Side-chain replacements in an antibody against a Bacteroides winged helix protein

The target, a Bacteroides winged helix-turn-helix domain-containing protein (possibly just one domain of it): MEIHLANLRYVYDSHEFYVDDRKIQVRPQSASLLLLFLKAPYYTVTKEEIISSLWRQGDSNAGDRVRRALSDLRAFFRENSVNLSIESSGYVHSLAVLKR

The starting antibody Fv, heavy chain (HC) and light chain (LC): VH: EVQLVESGGGLVQPGGSLRLSCAASGFTFSLTYMHWVRQAPGKGLEWVASIYPYDDRTSYADSVKGRFTISADTSKNTAYLQMNSLRAEDTAVYYCARGSSDAYRPLSGPYFHYWGQGTLVTVSS VL: DIQMTQSPSSLSASVGDRVTITCRASQSISFLLAWYQQKPGKAPKLLIYSASNLQSGVPSRFSGSRSGTDFTLTISSLQPEDFATYYCQQGLRNPLTFGQGTKVEIK

Folding the sequences together gives this model.
């Protein structure tokens, strides 16, 4: 079973990510965040959901960690030519397919 | 112009089956969530099922899980709702609706910008 | 599941009145809420999306606002054509859920 979005593919059984059918390595935190997006029914997650998923509970630095995790995932998309972006409005974040 | 046209409603006995169709036009069908929402006579709105034709992702209300199946045929720009093991409480007008988000603009959320005029399903013995 | 508790269930008002309808989410949905108008025998019509954005073609007398998990639809000056039932709907998670509706009657 697989998830496909744009040129990104995730294989459930092997826990592997592919971009344009090339296997790629994803850092653990970015992989967890990306899967949170990919498993959401509308590819949309809230700040609270990111916190609870990645760190089980929030602390005073949770907001900073969310911003860093999103920044790292955006960098991963750019570095690996993934045709995705993260659109944000307030506390809500979504994967969007880039127009080409 | 966006158009959604439901068909397939009718009178059926409890335990029976019906298949509803929602013919769609005026948008990129494969990139947009499609939904079924129902309304029992004199009652409020209840979401039933959704499909994202882009990846065939489906979801169902608990009240219909295991009995109803949503599907899409992108070659015909049509969504379907197969309804099995129908019960009296399934009596309603069934609307198909287009979600507001698509793959390029996801932050619009799954809001129902466009609705068909509905098709009546009556389950009565 | 995210429950949407809508109030009042019905109201009567005069033309020109300011009308407010409220909807409370059982948990955070951020701004992911829509308001619909439904007239008898018709499909619902989207009025407001993302809590406060007015849908194209909807009169400016309609507005939406949010405070935490509390959402408000306001009709600043009620018109005869505003006789309808109004529903809120959360758009964050499945099952997508509606408030039970508010019937607005013109005196």
């Amino acid at each position: 079973m697989e998830i496909h979005l744009a040129n990104l593919r995730y294989v459930y059984d092997s826990h592997e990510f592919y971009v344009d059918d090339r296997k790629i390595q994803v850092r653990p935190q970015s992989a967890s965040l990306l899967l949170l997006f990919l498993k959401a029914p509308y590819y949309t997650v809230t700040k609270e959901e990111i916190i609870s998923s990645l760190w089980r509970q929030g602390d005073s630095n949770a907001g900073d960690r969310v911003r860093r995790a999103l920044s790292d995932l955006r960098a991963f998309f750019r570095e690996n030519s993934v045709n995705l972006s993260i659109e944000s409005s307030g506390y809500v974040h979504s994967l969007a397919v880039l127009k080409r | 112009e966006v158009q959604l046209v439901e068909s397939g409603g009718g009178l059926v006995q409890p335990g029976g089956s019906l298949r509803l169709s929602c013919a769609a036009s005026g948008f990129t069908f494969s990139l947009t969530y499609m939904h079924w929402v129902r309304q029992a006579p004199g009652k409020g709105l209840e979401w039933v099922a959704s499909i994202y034709p882009y990846d065939d992702r489906t979801s169902y209300a608990d009240s219909v899980k295991g009995r109803f199946t949503i599907s899409a045929d992108t070659s015909k720009n049509t969504a379907y709702l197969q309804m099995n093991s129908l019960r009296a409480e399934d009596t309603a007008v069934y609307y198909c609706a287009r979600g507001s988000s698509d793959a390029y603009r996801p932050l619009s959320g799954p809001y129902f910008h466009y609705w068909g005029q509905g098709t009546l399903v009556t389950v009565s013995s | 599941d995210i429950q949407m508790t809508q109030s009042p269930s019905s109201l009567s008002a005069s033309v020109g009145d300011r009308v407010t309808i409220t909807c409370r989410a059982s948990q955070s949905i951020s701004f992911l809420l829509a308001w619909y108008q439904q007239k008898p025998g018709k499909a619902p019509k989207l009025l407001i999306y993302s809590a406060s954005n007015l849908q194209s073609g909807v009169p400016s007398r309609f507005s939406g606002s949010r405070s935490g998990t509390d959402f408000t639809l306001t009709i600043s000056s009620l018109q005869p054509e505003d006789f309808a039932t109004y529903y809120c709907q959360q758009g964050l998670r499945n099952p997508l859920t509606f408030g039970q509706g508010t019937k607005v009657e013109i005196k």

The site centered on target Tyr42, in a loop, and neighboring Tyr43. It extended to the strands carrying Leu5, Ser89, Val92 and Val97, and to Glu49 in a helix. Each chain is numbered sequentially.

All structures and binding effects came from computer modelling, with nothing measured. Each trial was compared with the parent, the best design up to that point.

Trial 1 changed LC arginine 93 to methionine and LC asparagine 94 to phenylalanine, in CDR3, and came out far behind in the prediction. Arg93 had formed a salt bridge with target Glu49, and Asn94 had hydrogen-bonded to target Tyr42. Neither hydrophobic replacement could supply that chemistry, though the variant's position on the target was too uncertain to assign contacts.

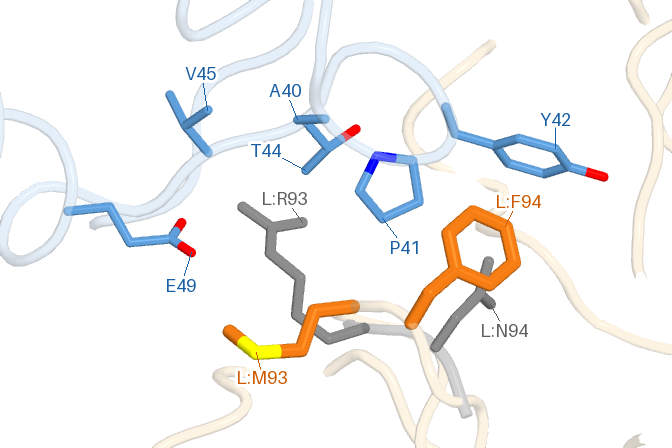
LC arginine 93 to methionine and asparagine 94 to phenylalanine near target Tyr42 and Glu49, with old side chains gray, new ones orange and the target blue. Dashes in these pictures mark polar contacts in a single prediction; some don't hold up in repeat predictions, and the text doesn't count them.

Trial 2, HC tyrosine 104 to phenylalanine and HC proline 110 to asparagine, was computed to be highly unfavorable. These CDR3 residues had rested against target Val97 and Lys99, and against Tyr42, respectively. No reliable complex emerged, perhaps because the loop lost proline's rigidity.

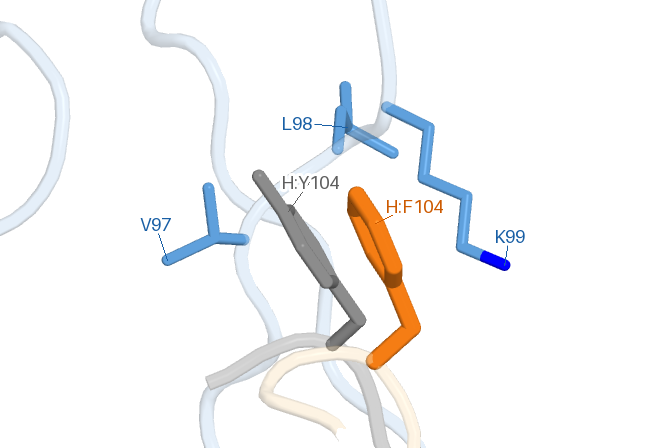
HC tyrosine 104 to phenylalanine, overlaid on the parent's pose, by target Val97 and Lys99.

In trial 3, HC tyrosine 54 to tryptophan with LC leucine 96 to lysine was predicted to be very damaging. HC Tyr54, in CDR2, had touched target Leu5 and hydrogen-bonded to the Ala6 backbone, while LC Leu96 lay against Tyr42. The new pose was uncertain, but burying lysine's charge beside that ring could have been costly.

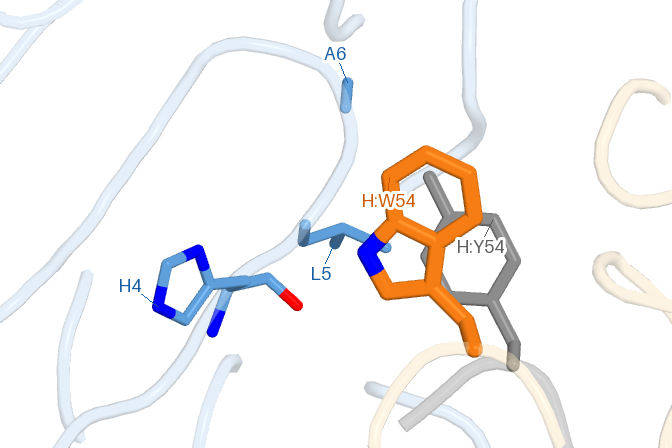
HC tyrosine 54 to tryptophan near target Leu5 and Ala6.

Trial 4 combined HC aspartate 55 to tryptophan, HC tyrosine 104 to threonine and LC phenylalanine 31 to leucine. The predicted effect was negative, with no dependable pose. HC Asp55 had hydrogen-bonded to target Tyr43, and LC Phe31, in CDR1, had covered Ser89 and Val92. Losing an acceptor or either aromatic surface may have mattered.

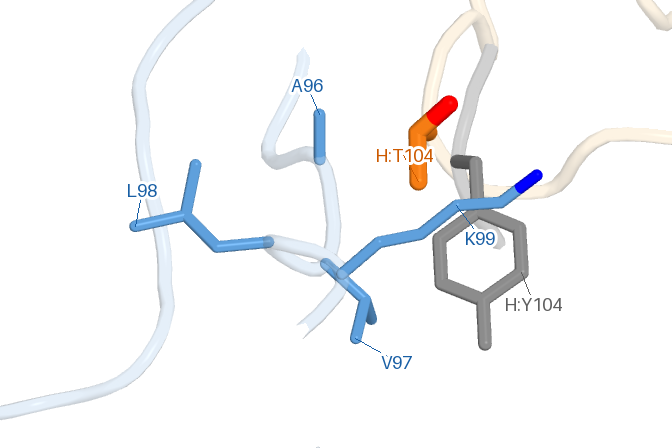
HC tyrosine 104 to threonine beside target Val97 and Lys99.

Trial 5, HC tyrosine 104 to histidine with LC leucine 96 to isoleucine, came out far behind in the prediction. Histidine offered target Val97 a smaller, more polar ring, and isoleucine branched differently beside Tyr42. The complex could not be placed reliably, leaving the cause open.

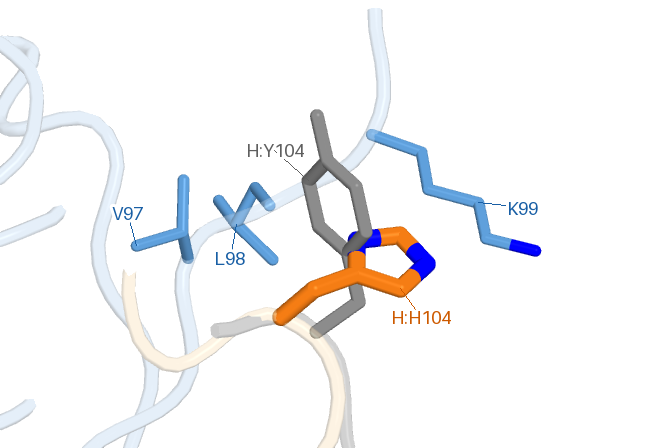
HC tyrosine 104 to histidine near target Val97 and Lys99.

For trial 6, HC tyrosine 52 to tryptophan, LC phenylalanine 31 to tyrosine and LC arginine 93 to glutamine, the predicted effect was strongly negative. HC Tyr52 had leaned on target Tyr43, where tryptophan would need more room, and glutamine lacked the charge to pair with Glu49. No trustworthy pose was available to test either explanation.

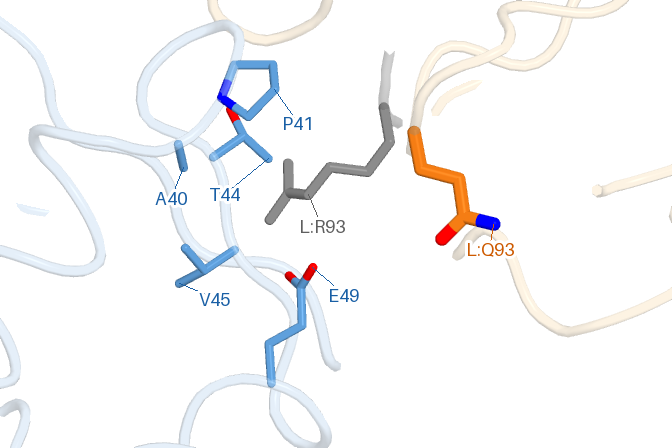
LC arginine 93 to glutamine near target Thr44 and Glu49.

Trial 7 paired HC serine 108 to leucine with LC phenylalanine 31 to tyrosine and was computed to be favorable. LC Tyr31 kept the ring against target Ser89 and Val92 and added hydrogen bonding to Ser89's side chain and backbone, a plausible benefit of its hydroxyl. HC position 108 made no consistent contact before or after. Both replacements entered the parent.

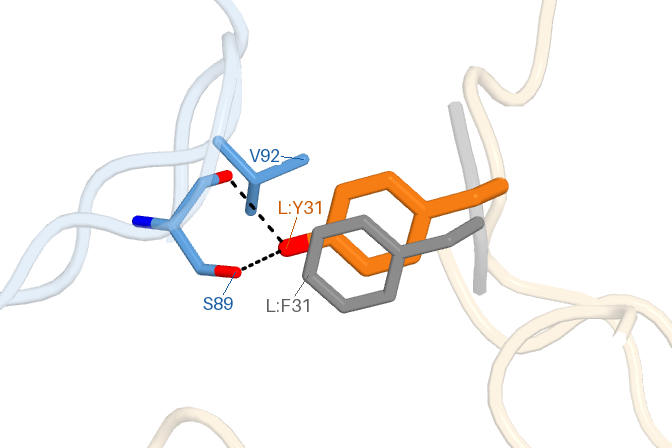
LC phenylalanine 31 to tyrosine at target Ser89 and Val92.

Trial 8, HC leucine 107 to asparagine and HC proline 110 to alanine, was predicted to be severely damaging. Leu107 had covered target Glu87, Ser88, Ser89, Val92 and Ser94, a patch that polar asparagine failed to hold. Ala110 still reached target Tyr42, but HC Ala103 lost Val97, suggesting a wider disturbance of CDR3.

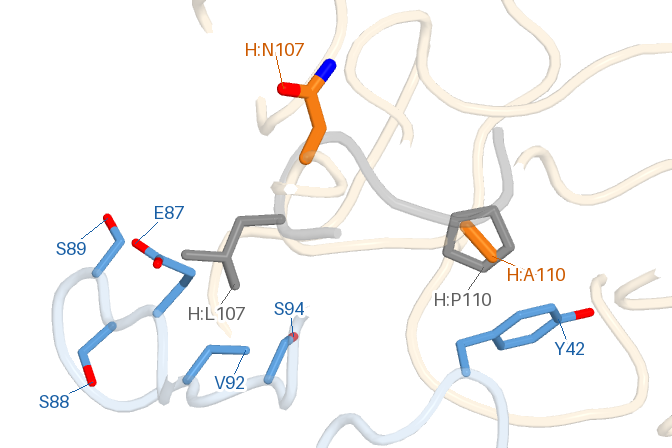
HC leucine 107 to asparagine and proline 110 to alanine, with target Tyr42, Val92 and Ser94.

Trial 9 changed HC tyrosine 33 to tryptophan, tyrosine 54 to methionine and aspartate 55 to asparagine, and came out ahead in the prediction. Trp33, in CDR1, gave up a hydrogen bond to the target Pro41 backbone but spread across Tyr42 and Tyr43. Asn55 kept the bond to target Tyr43 and added another to the His4 backbone, plausibly because an amide can donate as well as accept. Met54 lost tyrosine's packing on target Leu5, Ala6 and Val97. All three were carried forward.

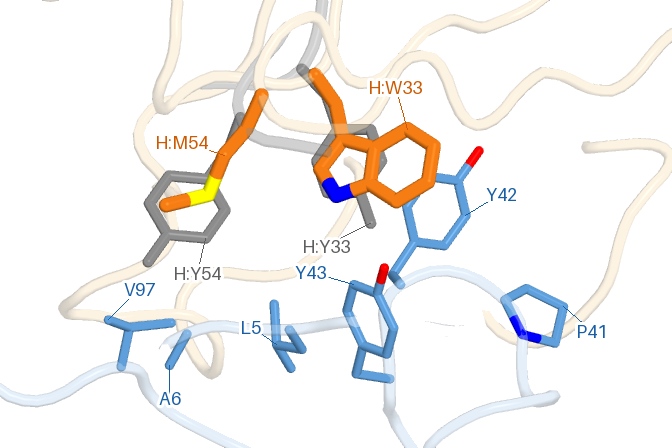
HC tyrosine 33 to tryptophan and tyrosine 54 to methionine near target Leu5, Tyr42 and Tyr43.

Trial 10, HC asparagine 55 to aspartate with LC serine 30 to glycine, was computed to be strongly unfavorable. Aspartate retained target Tyr43 but lost the His4 backbone, and HC Arg57 released the Lys39 backbone. LC Ser30 had only grazed the target, though glycine may have loosened its loop.

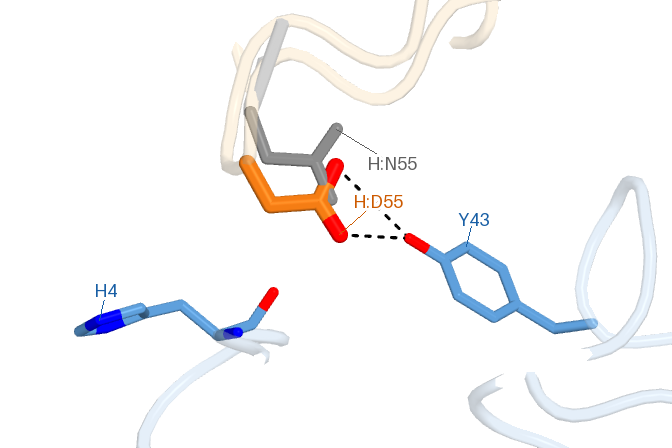
HC asparagine 55 to aspartate by target His4 and Tyr43.

In trial 11, HC serine 100 to glycine and HC alanine 103 to aspartate were predicted to be advantageous. Position 100 had no stable contact either way. Asp103 gave up alanine's packing and backbone hydrogen bond with target Val97 and merely brushed Lys99. However, HC Thr28 now bonded to Lys99 and HC Tyr52 reached Val97, so the gain may have come from a resettled interface. Both replacements joined the parent.

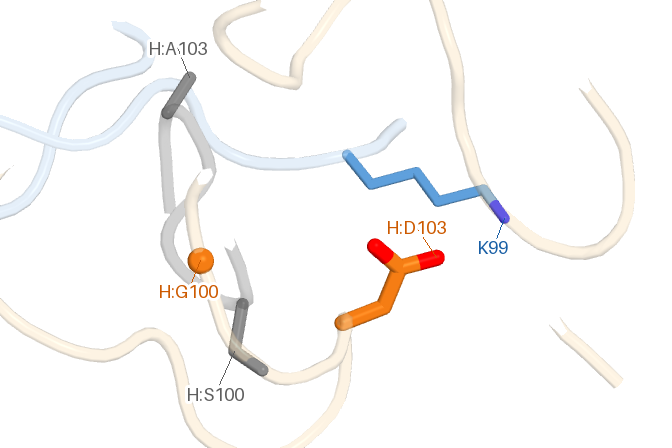
HC serine 100 to glycine and alanine 103 to aspartate near target Lys99, with the old binder overlaid on the new pose.

Trial 12, HC glycine 109 to isoleucine with LC serine 30 to glycine, came out far behind in the prediction. Ile109 gained packing on target Val92, and HC Leu107 on Glu87 through Ser89, while HC Tyr52 lost Val97. These contacts hardly explained so large a drop, though both replacements could have altered loop shape.

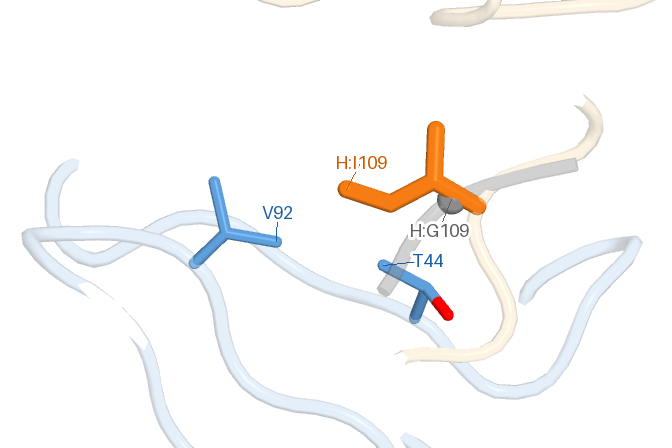
HC glycine 109 to isoleucine near target Thr44 and Val92.

Trial 13 changed HC histidine 35 to tryptophan, arginine 57 to methionine and leucine 108 to alanine, with a negative predicted effect. Trp35 added a hydrogen bond to target Tyr42, but Met57 lost arginine's bonds to the backbone of target Leu38, Lys39 and Ala40. In this parent, Leu108 covered the target patch once held by Leu107, and the shorter alanine kept only Val92. The losses apparently outweighed the gains.

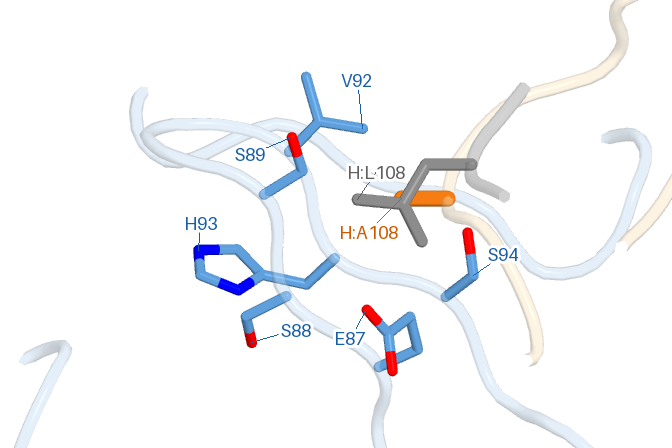
HC leucine 108 to alanine over target Glu87, Ser89, Val92 and Ser94.

Trial 14, HC arginine 57 to leucine and HC proline 110 to glycine, was computed to be highly unfavorable. Like methionine, leucine stayed against target Tyr43 but had no side-chain donors for the nearby backbone. Gly110 scarcely reached target Tyr42, and HC Ser50 also lost its packing there.

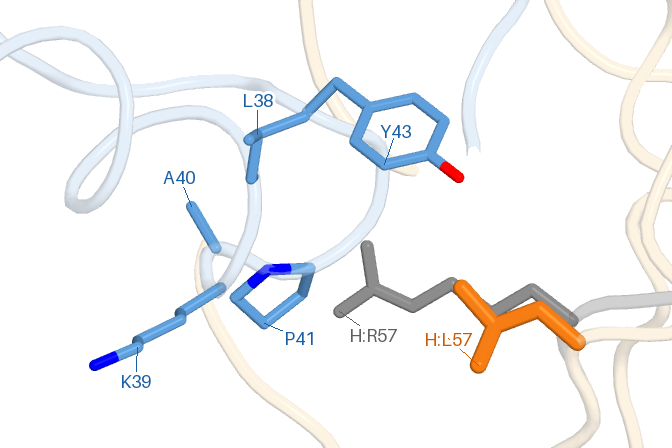
HC arginine 57 to leucine beside target Leu38, Lys39, Ala40 and Tyr43.

In trial 15, LC leucine 32 to phenylalanine and LC asparagine 94 to phenylalanine were predicted to be very damaging. The new rings added packing on target Thr44 and Pro41, respectively, but Tyr42 lost its hydrogen bonds with LC Asn94 and HC Ser50. Extra bulk seemed a poor substitute for polar partners.

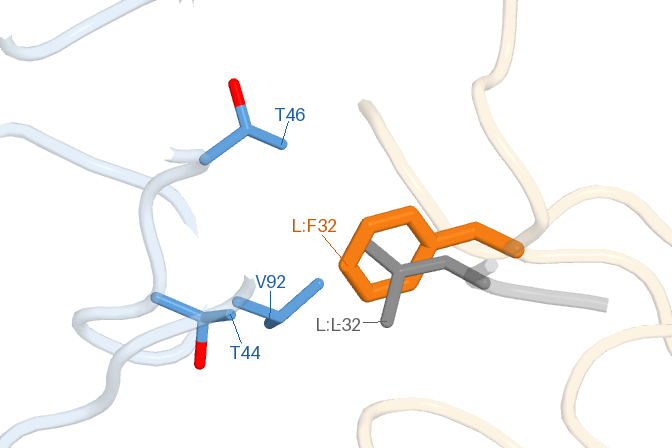
LC leucine 32 to phenylalanine near target Thr44 and Val92.

For trial 16, HC asparagine 55 to leucine, HC leucine 108 to phenylalanine and LC serine 30 to leucine, the predicted effect was sharply negative. Leucine could not reproduce Asn55's bonds to target His4 and Tyr43, and phenylalanine may have crowded the patch around Val92. With the pose unresolved, these remained guesses.

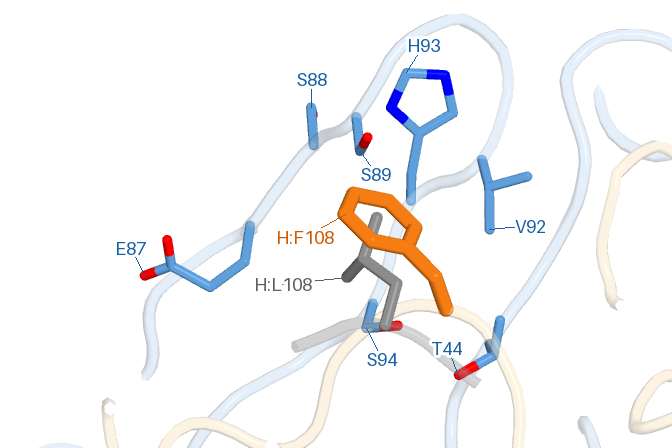
HC leucine 108 to phenylalanine, overlaid on the parent's pose, near target Ser89, Val92 and Ser94.

Trial 17 changed HC asparagine 55 to tryptophan, serine 59 to leucine and proline 106 to arginine, and came out far behind in the prediction. Trp55 lay across target His4 through Ala6 and Val97, trading asparagine's hydrogen bonds for one to the Ala6 backbone. Leu59 moved against target Pro41 and Tyr42, possibly displacing LC Asn94, which lost Tyr42. Arg106 only skimmed target Glu87.

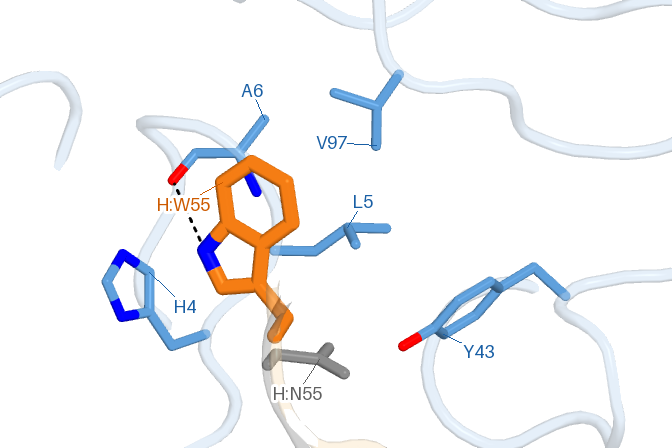
HC asparagine 55 to tryptophan near target His4, Ala6, Tyr43 and Val97.

The best design was the one from trial 11, with a confidently modelled interface and predicted binding far better than the start. It carried HC Trp33, Met54, Asn55, Gly100, Asp103 and Leu108, plus LC Tyr31. In its model, Met54 did reach target Ala6 and Val97, while Tyr31 was no longer among the main contacts.

Its sequence: VH: EVQLVESGGGLVQPGGSLRLSCAASGFTFSLTWMHWVRQAPGKGLEWVASIYPMNDRTSYADSVKGRFTISADTSKNTAYLQMNSLRAEDTAVYYCARGGSDDYRPLLGPYFHYWGQGTLVTVSS VL: DIQMTQSPSSLSASVGDRVTITCRASQSISYLLAWYQQKPGKAPKLLIYSASNLQSGVPSRFSGSRSGTDFTLTISSLQPEDFATYYCQQGLRNPLTFGQGTKVEIK

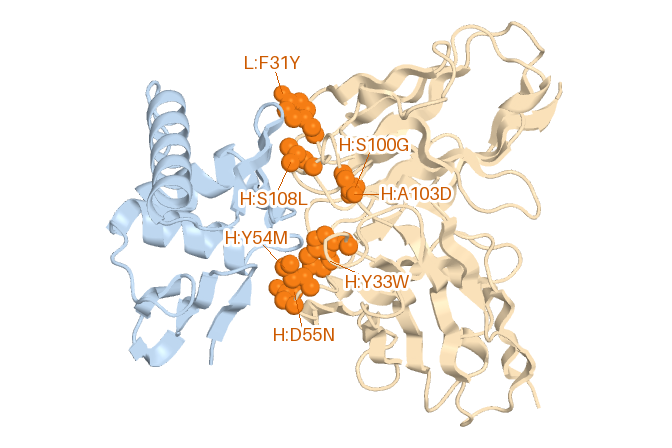
The final complex, target pale blue and binder pale orange, with side chains that differ from the start as orange spheres.

Because replacements always came in groups, none earned individual credit. Together, the predictions favored enclosing target Tyr42 with HC Trp33, His35 and Pro110 and LC Leu96, while HC Ser50 and LC Asn94 supplied hydrogen bonds. They favored an amide at HC 55 between target His4 and Tyr43, arginine at HC 57 for the Leu38 to Ala40 backbone, and a positive charge at LC 93 for Glu49. Around target Val92 they favored leucines at HC 108 and LC 32, and around Val97 the packing of HC Leu31, Tyr52 and Met54.

The predictions argued against making those polar partners hydrophobic, shrinking the CDR3 leucine or making it polar, replacing HC Pro110, and adding bulk at the expense of hydrogen bonds to target Tyr42 and Tyr43.